# Designing a minibinder for an Rrf2 family transcriptional regulator

The target is an Rrf2 family transcriptional regulator from Bacteroidota, or possibly one domain of it. The site spans helices, short strands and neighboring loops, mixing hydrophobic side chains with polar and positively charged ones.

Target sequence: MSRIKDNMLSKSCQYAIRILMFICSKSKQVERVRLLEISHAIASPPAFTSKILQQLVAAKLICSQKGANGGFKIAEVDCSQITLGQIIETIEGKSLTANCFLGLSQCSDNNPCPVHHLYYPIKSELNSTLMNINLNEILSDPKLININLKT

Starting binder, 66 residues: SEIKEELEEQLEAVETLIDQYEEELKNSGGDDEEIKEMIAYLKKQKKEIKEIMKALGIDTSKFDDD

In silico complex, binder last:
């Protein structure tokens, strides 16, 4: 298995975002969504889906309720209060752009790597965008005819 | 306390998952070994969380099975 990451986000974070998008997309029709609905919608095995749901509850991004009307829902009042940047920081433990572009642990404004000043405006714009776009805005885009959350 | 709330939320999530796997097991005729394994795993998690809560003096009676 390659040690080089193929994606900007960990697999757990990718699936966390897909799960949260699905839950948000259903919030007008149902109060809570069930494990197998989520598993089917994102084409993920129930066992892996269950693991991510537990992480999302622990992160206080969703809450759960047992019983006949039970399932999972967004912990906040609505999806307009949850941004992609917040999900990423919560699941990854740091912002998407926290690391130096070259991976140097001592890289900073006062001790820059060779590409630090070239990268800094790009990562600043990326971080600003991720922190300002919420799930409701994403799902309300009129160009979004179908919600594609499957692999 | 904050730790009490966190443990209660985790236990509720585990119970929610157990409920939904048990429903699926019943719908499959009680014969899905993967579902049975997941239920057993979640029940072990439930027991572990309850033991942590008891060690911290947190009441677990609303989560007890008879």
């Amino acid at each position: 298995m390659s040690r080089i990451k193929d994606n900007m986000l960990s697999k757990s974070c990718q699936y966390a975002i897909r799960i949260l998008m699905f839950i948000c997309s259903k919030s007008k029709q149902v109060e809570r969504v069930r494990l197998l609905e989520i598993s089917h919608a994102i084409a993920s095995p129930p066992a892996f889906t269950s693991k991510i749901l537990q992480q999302l509850v622990a992160a206080k991004l969703i809450c759960s309720q047992k019983g006949a009307n039970g399932g999972f829902k967004i912990a906040e009042v609505d999806c307009s209060q949850i941004t992609l940047g917040q999900i990423i920081e919560t699941i990854e433990g740091k912002s998407l752009t926290a690391n130096c572009f070259l991976g140097l642990s001592q890289c900073s404004d006062n001790n820059p790597c060779p590409v630090h000043h070239l990268y800094y405006p790009i990562k600043s714009e990326l971080n600003s965008t991720l922190m300002n776009i919420n799930l409701n805005e994403i799902l309300s885009d009129p160009k979004l005819i179908n919600i594609n959350l499957k692999t | 306390s904050e730790i009490k709330e966190e443990l209660e939320e985790q236990l509720e999530a585990v119970e929610t998952l157990i409920d939904q796997y048990e429903e699926e097991l019943k719908n499959s005729g009680g014969d899905d070994e993967e579902i049975k394994e997941m239920i057993a795993y979640l029940k072990k998690q439930k027991k572990e969380i309850k033991e942590i809560m008891k060690a911290l003096g947190i009441d677990t009676s609303k989560f007890d099975d008879d």

The binder lays its first helix across the site, with a few further contacts from its second. All structures and binding effects here come from computer modelling, not measurement. Each variant is built from and compared with the parent, the best design up to that point.

## 1. Leu17→His

Binder Leu17, in the first helix, packs against target Leu35, Ser50, Gln54 and Phe72. According to the prediction, the Leu17→His variant binds far worse than the parent. No reliable pose emerges. A flat, polar ring probably fits poorly against the hydrophobic surface of Leu35 and Phe72.

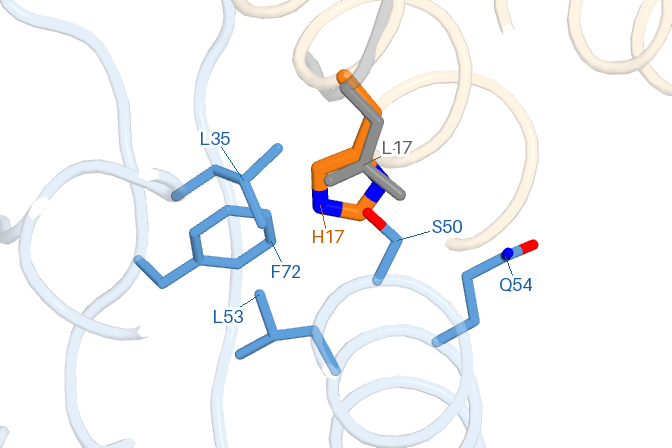
Leu17→His laid onto the parent's pose near Leu35, Ser50, Gln54 and Phe72, with the old side chain gray, the new one orange and target residues blue. Throughout, dashed lines are the polar contacts of just the one model drawn; some don't hold up in repeat predictions, and the text doesn't count them.

## 2. Thr16→Gln and Glu23→Asp

Both edits lie in the first helix. Binder Thr16 nestles against target Ser64, Gln65, Lys66, Gly71 and Phe72, hydrogen bonding to the backbone of Gln65 and Lys66. Binder Glu23 forms a salt bridge with target Arg34.

The predicted effect of the pair is strongly unfavorable, and the binder's placement becomes uncertain. Glutamine may be too long for threonine's niche, or aspartate too short to reach Arg34; this variant cannot separate the two.

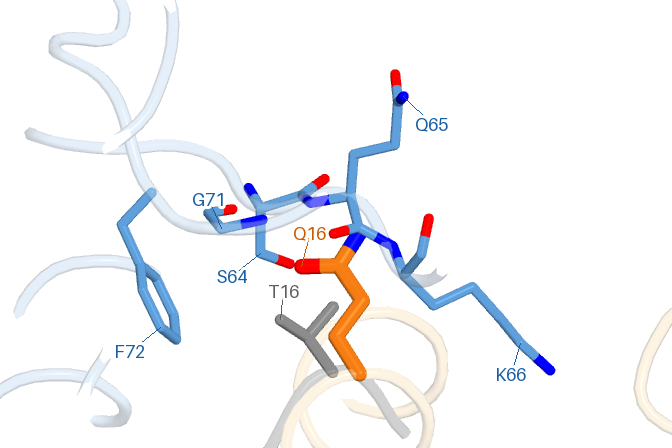
Thr16→Gln overlaid on the parent's pose, beside target Ser64, Gln65, Lys66 and Phe72.

## 3. Gln20→Ala

Binder Gln20 rests on target Arg34 and Leu35 and hydrogen bonds to the Leu35 backbone. After Gln20→Ala, the binder is expected to bind about as before, and the parent stays. Alanine still touches Leu35 but gives up the hydrogen bond and the Arg34 contact, while binder Thr16 stops packing on target Lys66. These interactions apparently add little.

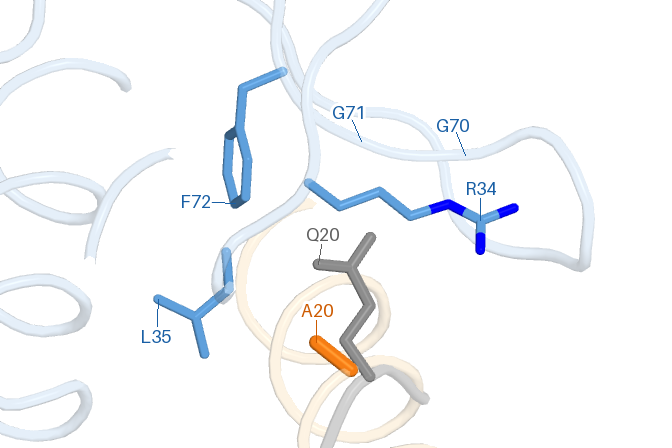
Gln20→Ala beside target Arg34, Leu35 and Phe72.

## 4. Leu42→Val

Binder Leu42, in the second helix, only grazes target Gln54. The Leu42→Val variant is predicted to bind much more weakly than the parent and has no dependable pose. So small a contact does not explain this. Valine is shorter and less suited to helices, so it may disturb the packing that holds the binder in shape.

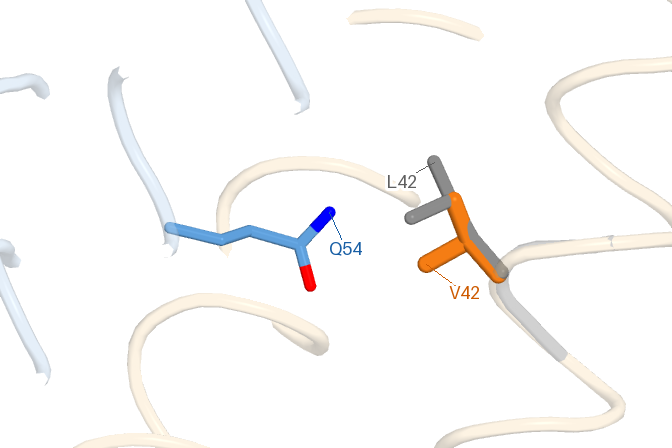
Leu42→Val superimposed on the parent's pose near target Gln54.

## 5. Thr16→Glu

This edit replaces the binder threonine that hydrogen bonds to the backbone of target Gln65 and Lys66. Its computed effect is strongly unfavorable, with no convincing complex. Although Lys66 offers a positive charge nearby, glutamate is probably too long for the niche, and its carboxylate cannot donate a hydrogen bond as threonine's hydroxyl can.

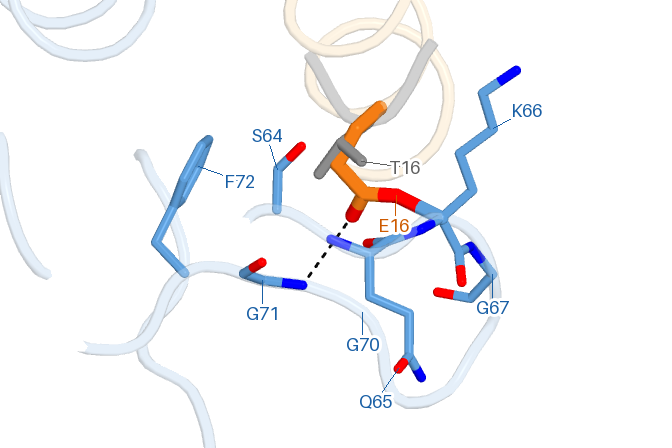
Thr16→Glu among target Ser64, Gln65, Lys66, Gly71 and Phe72.

## 6. Gln20→Trp

Tryptophan replaces the binder glutamine lying on target Arg34 and Leu35. After Gln20→Trp, the model expects far looser binding and cannot place the binder reliably. Since alanine is tolerated here, crowding by the large ring is a likelier cause than loss of glutamine's hydrogen bond.

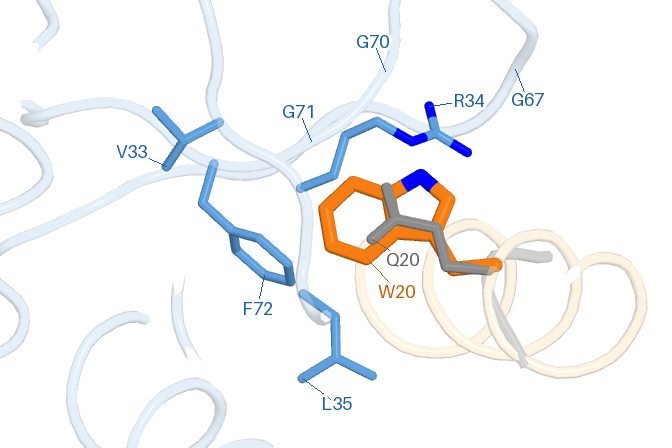
Gln20→Trp laid onto the parent's pose near target Arg34, Leu35, Gly70 and Gly71.

## 7. Glu6→Gln and Leu17→Ala

Binder Glu6, early in the first helix, brushes target Lys60, while binder Leu17 packs on target Leu35, Ser50, Gln54 and Phe72. According to the prediction, this variant binds far worse than the parent, with no settled pose. Alanine would leave a gap on the hydrophobic patch, which fits the histidine result, but removing Glu6's charge may also contribute.

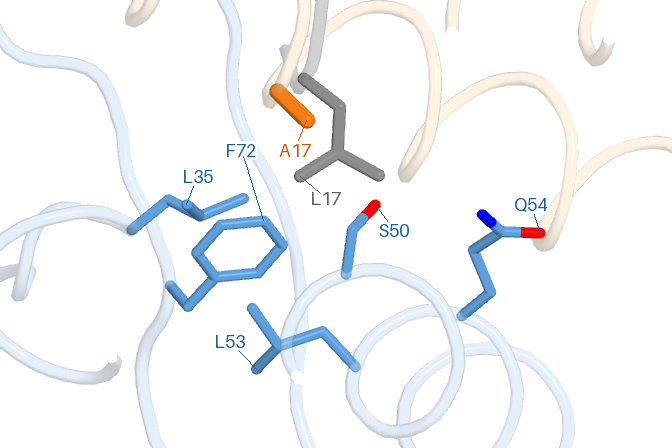
Leu17→Ala facing target Leu35, Ser50, Leu53, Gln54 and Phe72.

## 8. Tyr21→Trp

Binder Tyr21, in the first helix, packs on target Leu35 and Pro46 and hydrogen bonds to Ser50 and the backbone of Pro46 and Ala47. Tyr21→Trp is computed to be favorable, and the variant becomes the parent.

Tryptophan loses the backbone hydrogen bonds but keeps one to Ser50, and its packing now takes in Ala47 and Ser50 as well. The broader ring probably covers this patch more fully, while its NH still offers a polar partner.

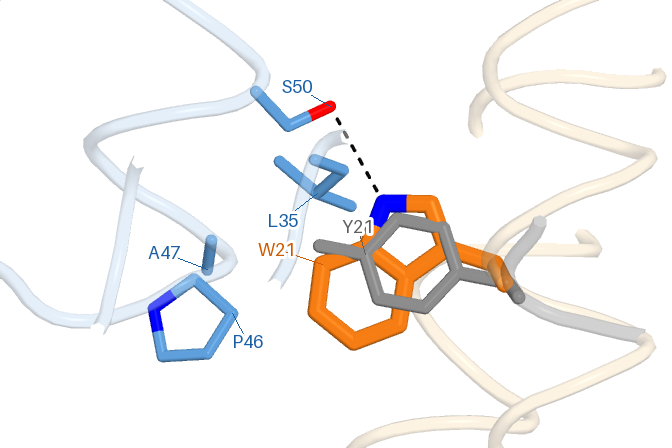
Tyr21→Trp against target Leu35, Pro46, Ala47 and Ser50.

## 9. Gln45→Ser

Binder Gln45 reaches from the second helix to hydrogen bond with target Gln54. After Gln45→Ser, predicted binding is looser. Serine makes no lasting contact with the target, probably because it is too short to span the gap.

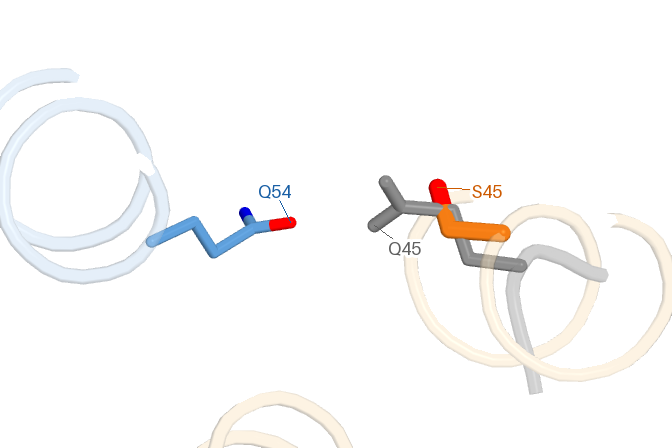
Gln45→Ser opposite target Gln54.

## 10. Thr16→Met

In the current parent, binder Thr16 packs on target Ser64, Gln65, Gly71 and Phe72 and retains its hydrogen bonds to the target backbone. The Thr16→Met variant is predicted to bind far worse, and its pose is unresolved. Methionine shares length with glutamate and glutamine but is nonpolar, suggesting that the niche excludes long side chains whatever their polarity.

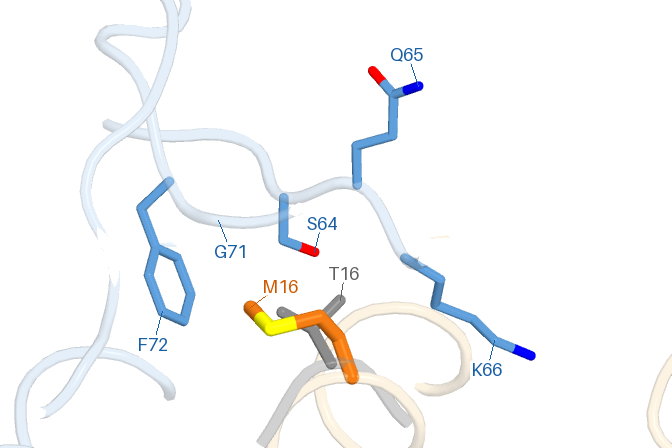
Thr16→Met beside target Ser64, Gln65, Lys66, Gly71 and Phe72.

## 11. Glu24→Asp

Binder Glu24, late in the first helix, leans on target Leu36. The modelled effect of Glu24→Asp is unfavorable. Aspartate still touches Leu36, so the contacts offer no clear explanation. It may present less nonpolar surface to the leucine or support the helix less well.

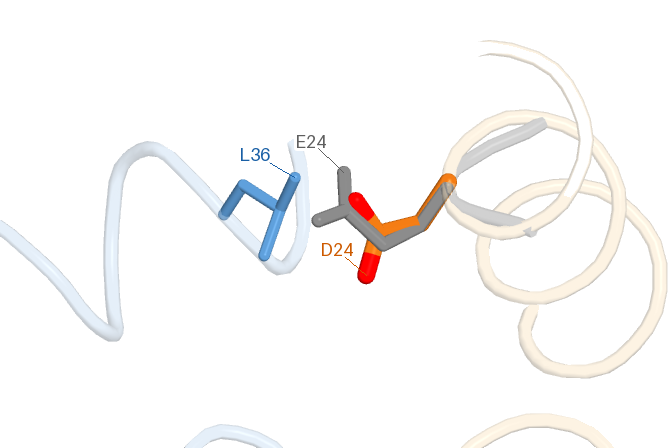
Glu24→Asp next to target Leu36.

## 12. Ala13→Glu and Glu23→Arg

Binder Ala13, in the first helix, packs on target Val57, and its backbone hydrogen bonds to target Ser64. Binder Glu23 pairs with target Arg34. After these edits, the binder is expected to bind much more loosely, and no trustworthy pose remains. Glutamate may crowd the close approach to Val57, and arginine may repel Arg34; either could account for the loss.

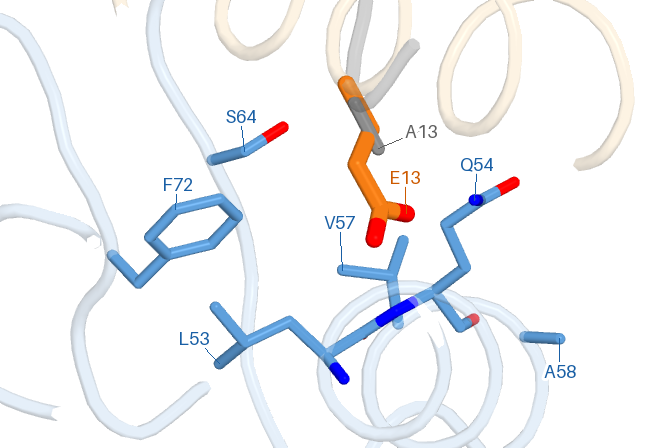
Ala13→Glu overlaid on the parent's pose near target Gln54, Val57, Ser64 and Phe72.

## 13. Val14→Thr

Binder Val14, in the first helix, makes only glancing contact with target Gln54. According to the prediction, the Val14→Thr variant binds better, and it becomes the parent. Threonine touches Gln54 just as lightly, so the contacts leave the gain unexplained. A hydroxyl on a similarly shaped side chain may simply suit this polar neighbor.

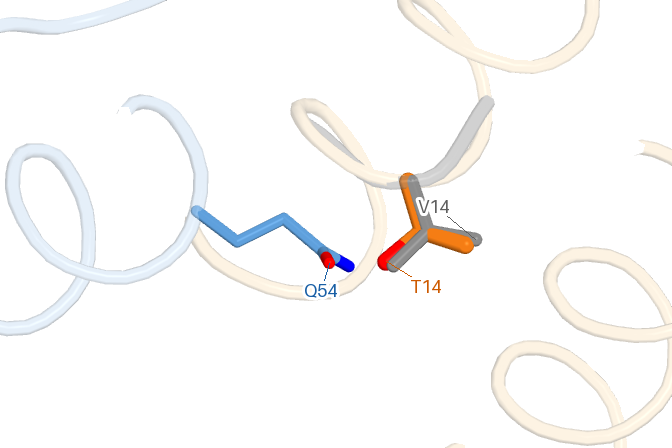
Val14→Thr near target Gln54.

## 14. Thr16→Ala

This edit trims binder Thr16, which sits against target Ser64, Gln65, Lys66, Gly71 and Phe72 and hydrogen bonds to the target backbone. Its predicted effect is unfavorable, though less severe than that of the longer replacements.

Alanine touches only Lys66 and forms no hydrogen bonds, and binder Glu12 loses its packing on target Gln65. A small residue seems to fit, but threonine both fills the niche and bonds to it.

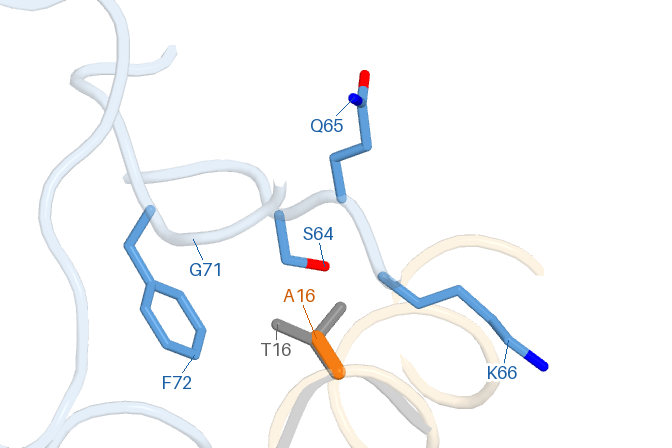
Thr16→Ala facing target Ser64, Gln65, Lys66, Gly71 and Phe72.

## 15. Glu9→Asn and Asp19→Glu

In the first helix, binder Glu9 forms a salt bridge with target Lys60, and binder Asp19 hydrogen bonds to the backbone of target Gly67. After both edits, predicted binding is tighter, and the pair is carried forward.

Asn9 only skims target Val57, but binder Glu2 takes over the Lys60 salt bridge. Glu19 keeps the Gly67 hydrogen bond. The new charge pairing or glutamate's greater reach and helix preference could help, but neither edit is tested alone.

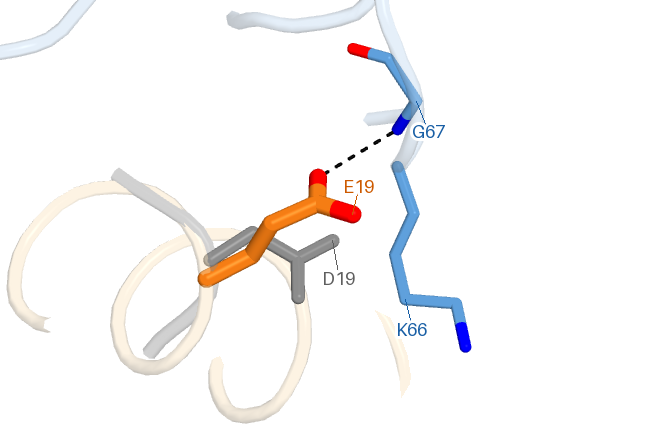
Asp19→Glu beside target Lys66 and Gly67.

## 16. Glu12→His

Binder Glu12, in the first helix, packs on target Gln65 and hydrogen bonds to the Lys66 backbone. The Glu12→His variant is predicted to bind worse than the parent. Histidine keeps the packing but loses the hydrogen bond, and binder Glu15 loses its salt bridge to Lys66. A flexible, acidic side chain probably suits this lysine-bearing loop better.

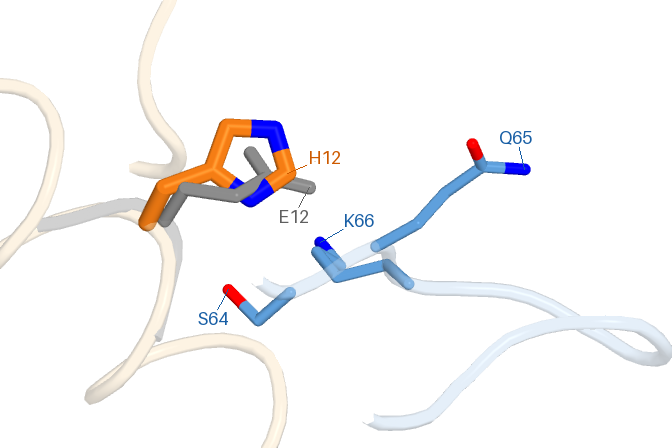
Glu12→His near target Ser64, Gln65 and Lys66.

## 17. Glu23→Arg and Asp64→Glu

Binder Glu23 forms a salt bridge with target Arg34, and binder Asp64, in the C-terminal loop, forms one with target Lys66. Together the edits are computed to be strongly unfavorable.

Arg23 puts a positive charge close to Arg34, Glu64 makes no persistent target contact, and binder Glu12 slips off target Gln65. Repulsion is a plausible cause, but both salt bridges disappear, so the loss cannot be assigned to one edit.

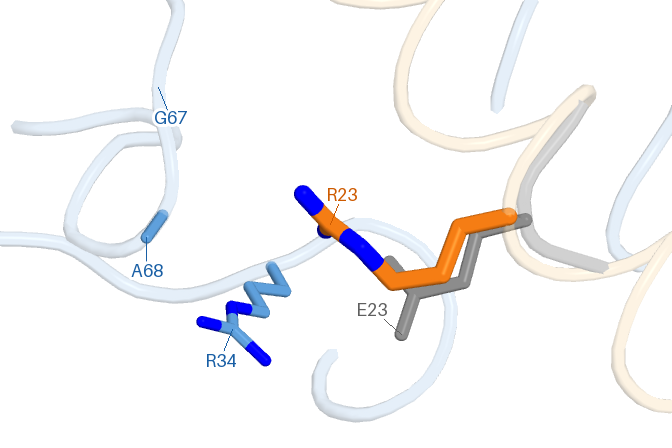
Glu23→Arg near target Arg34, Gly67 and Ala68.

## 18. Gln10→Lys

Binder Gln10, in the first helix, packs on target Ala58. After Gln10→Lys, the binder is expected to bind more loosely. Lysine barely reaches target Gln54 and Ala58.

Binder Glu5 replaces Glu2 as the partner of target Lys60, and binder Thr14 gains a hydrogen bond to Gln54, but binder Glu12 loses its hold on target Gln65 and the Lys66 backbone. The helix may shift slightly, giving up more than it gains.

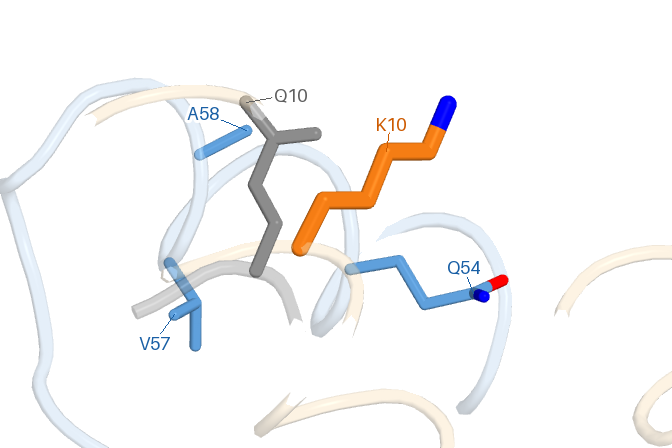
Gln10→Lys beside target Gln54, Val57 and Ala58.

## The resulting design

The best design is variant 15, which carries Glu9→Asn, Val14→Thr, Asp19→Glu and Tyr21→Trp. It is predicted to bind far better than the starting binder, with a confidently modelled interface.

Final sequence: SEIKEELENQLEATETLIEQWEEELKNSGGDDEEIKEMIAYLKKQKKEIKEIMKALGIDTSKFDDD

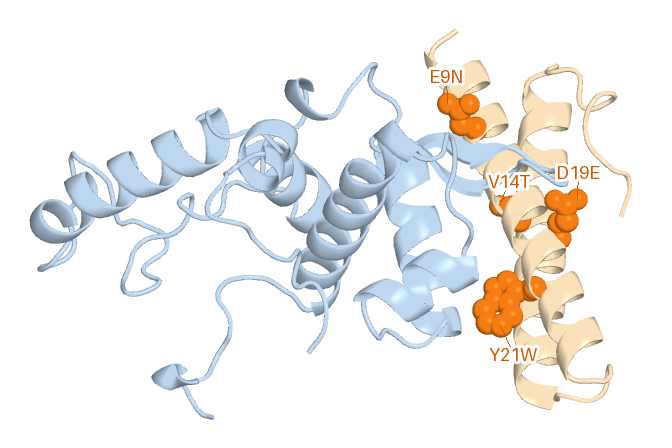
The final complex, with the target pale blue, the binder pale orange and side chains that differ from the start shown as orange spheres.

## What this target wants from a binder

The predictions favor a helix with closely fitted central residues. Binder Thr16 supplies a compact hydrogen bonding side chain for the target's Gln65 and Lys66 backbone, Leu17 covers target Leu35 and Phe72, and Trp21 spreads a broad ring over target Leu35, Pro46, Ala47 and Ser50. Threonine is preferred to valine at binder position 14, and the second helix does best with Leu42 and a Gln45 long enough to reach target Gln54.

Around this core, the favored design offers acidic groups to the target's basic residues: Glu23 to Arg34, Glu2 to Lys60, and Glu15 and Asp64 to Lys66, with Glu12 and Glu19 bonding to the loop backbone. Glu24 and Gln10 are worth keeping against target Leu36 and Ala58.

The predictions argue against long side chains or alanine at binder position 16, histidine at 12 or 17, lysine at 10, and shortening at 24, 42 or 45. Position 20 accepts alanine but not tryptophan. Glutamate at 13, alanine at 17 and replacements at 23 or 64 also look risky, though that evidence comes only from paired edits.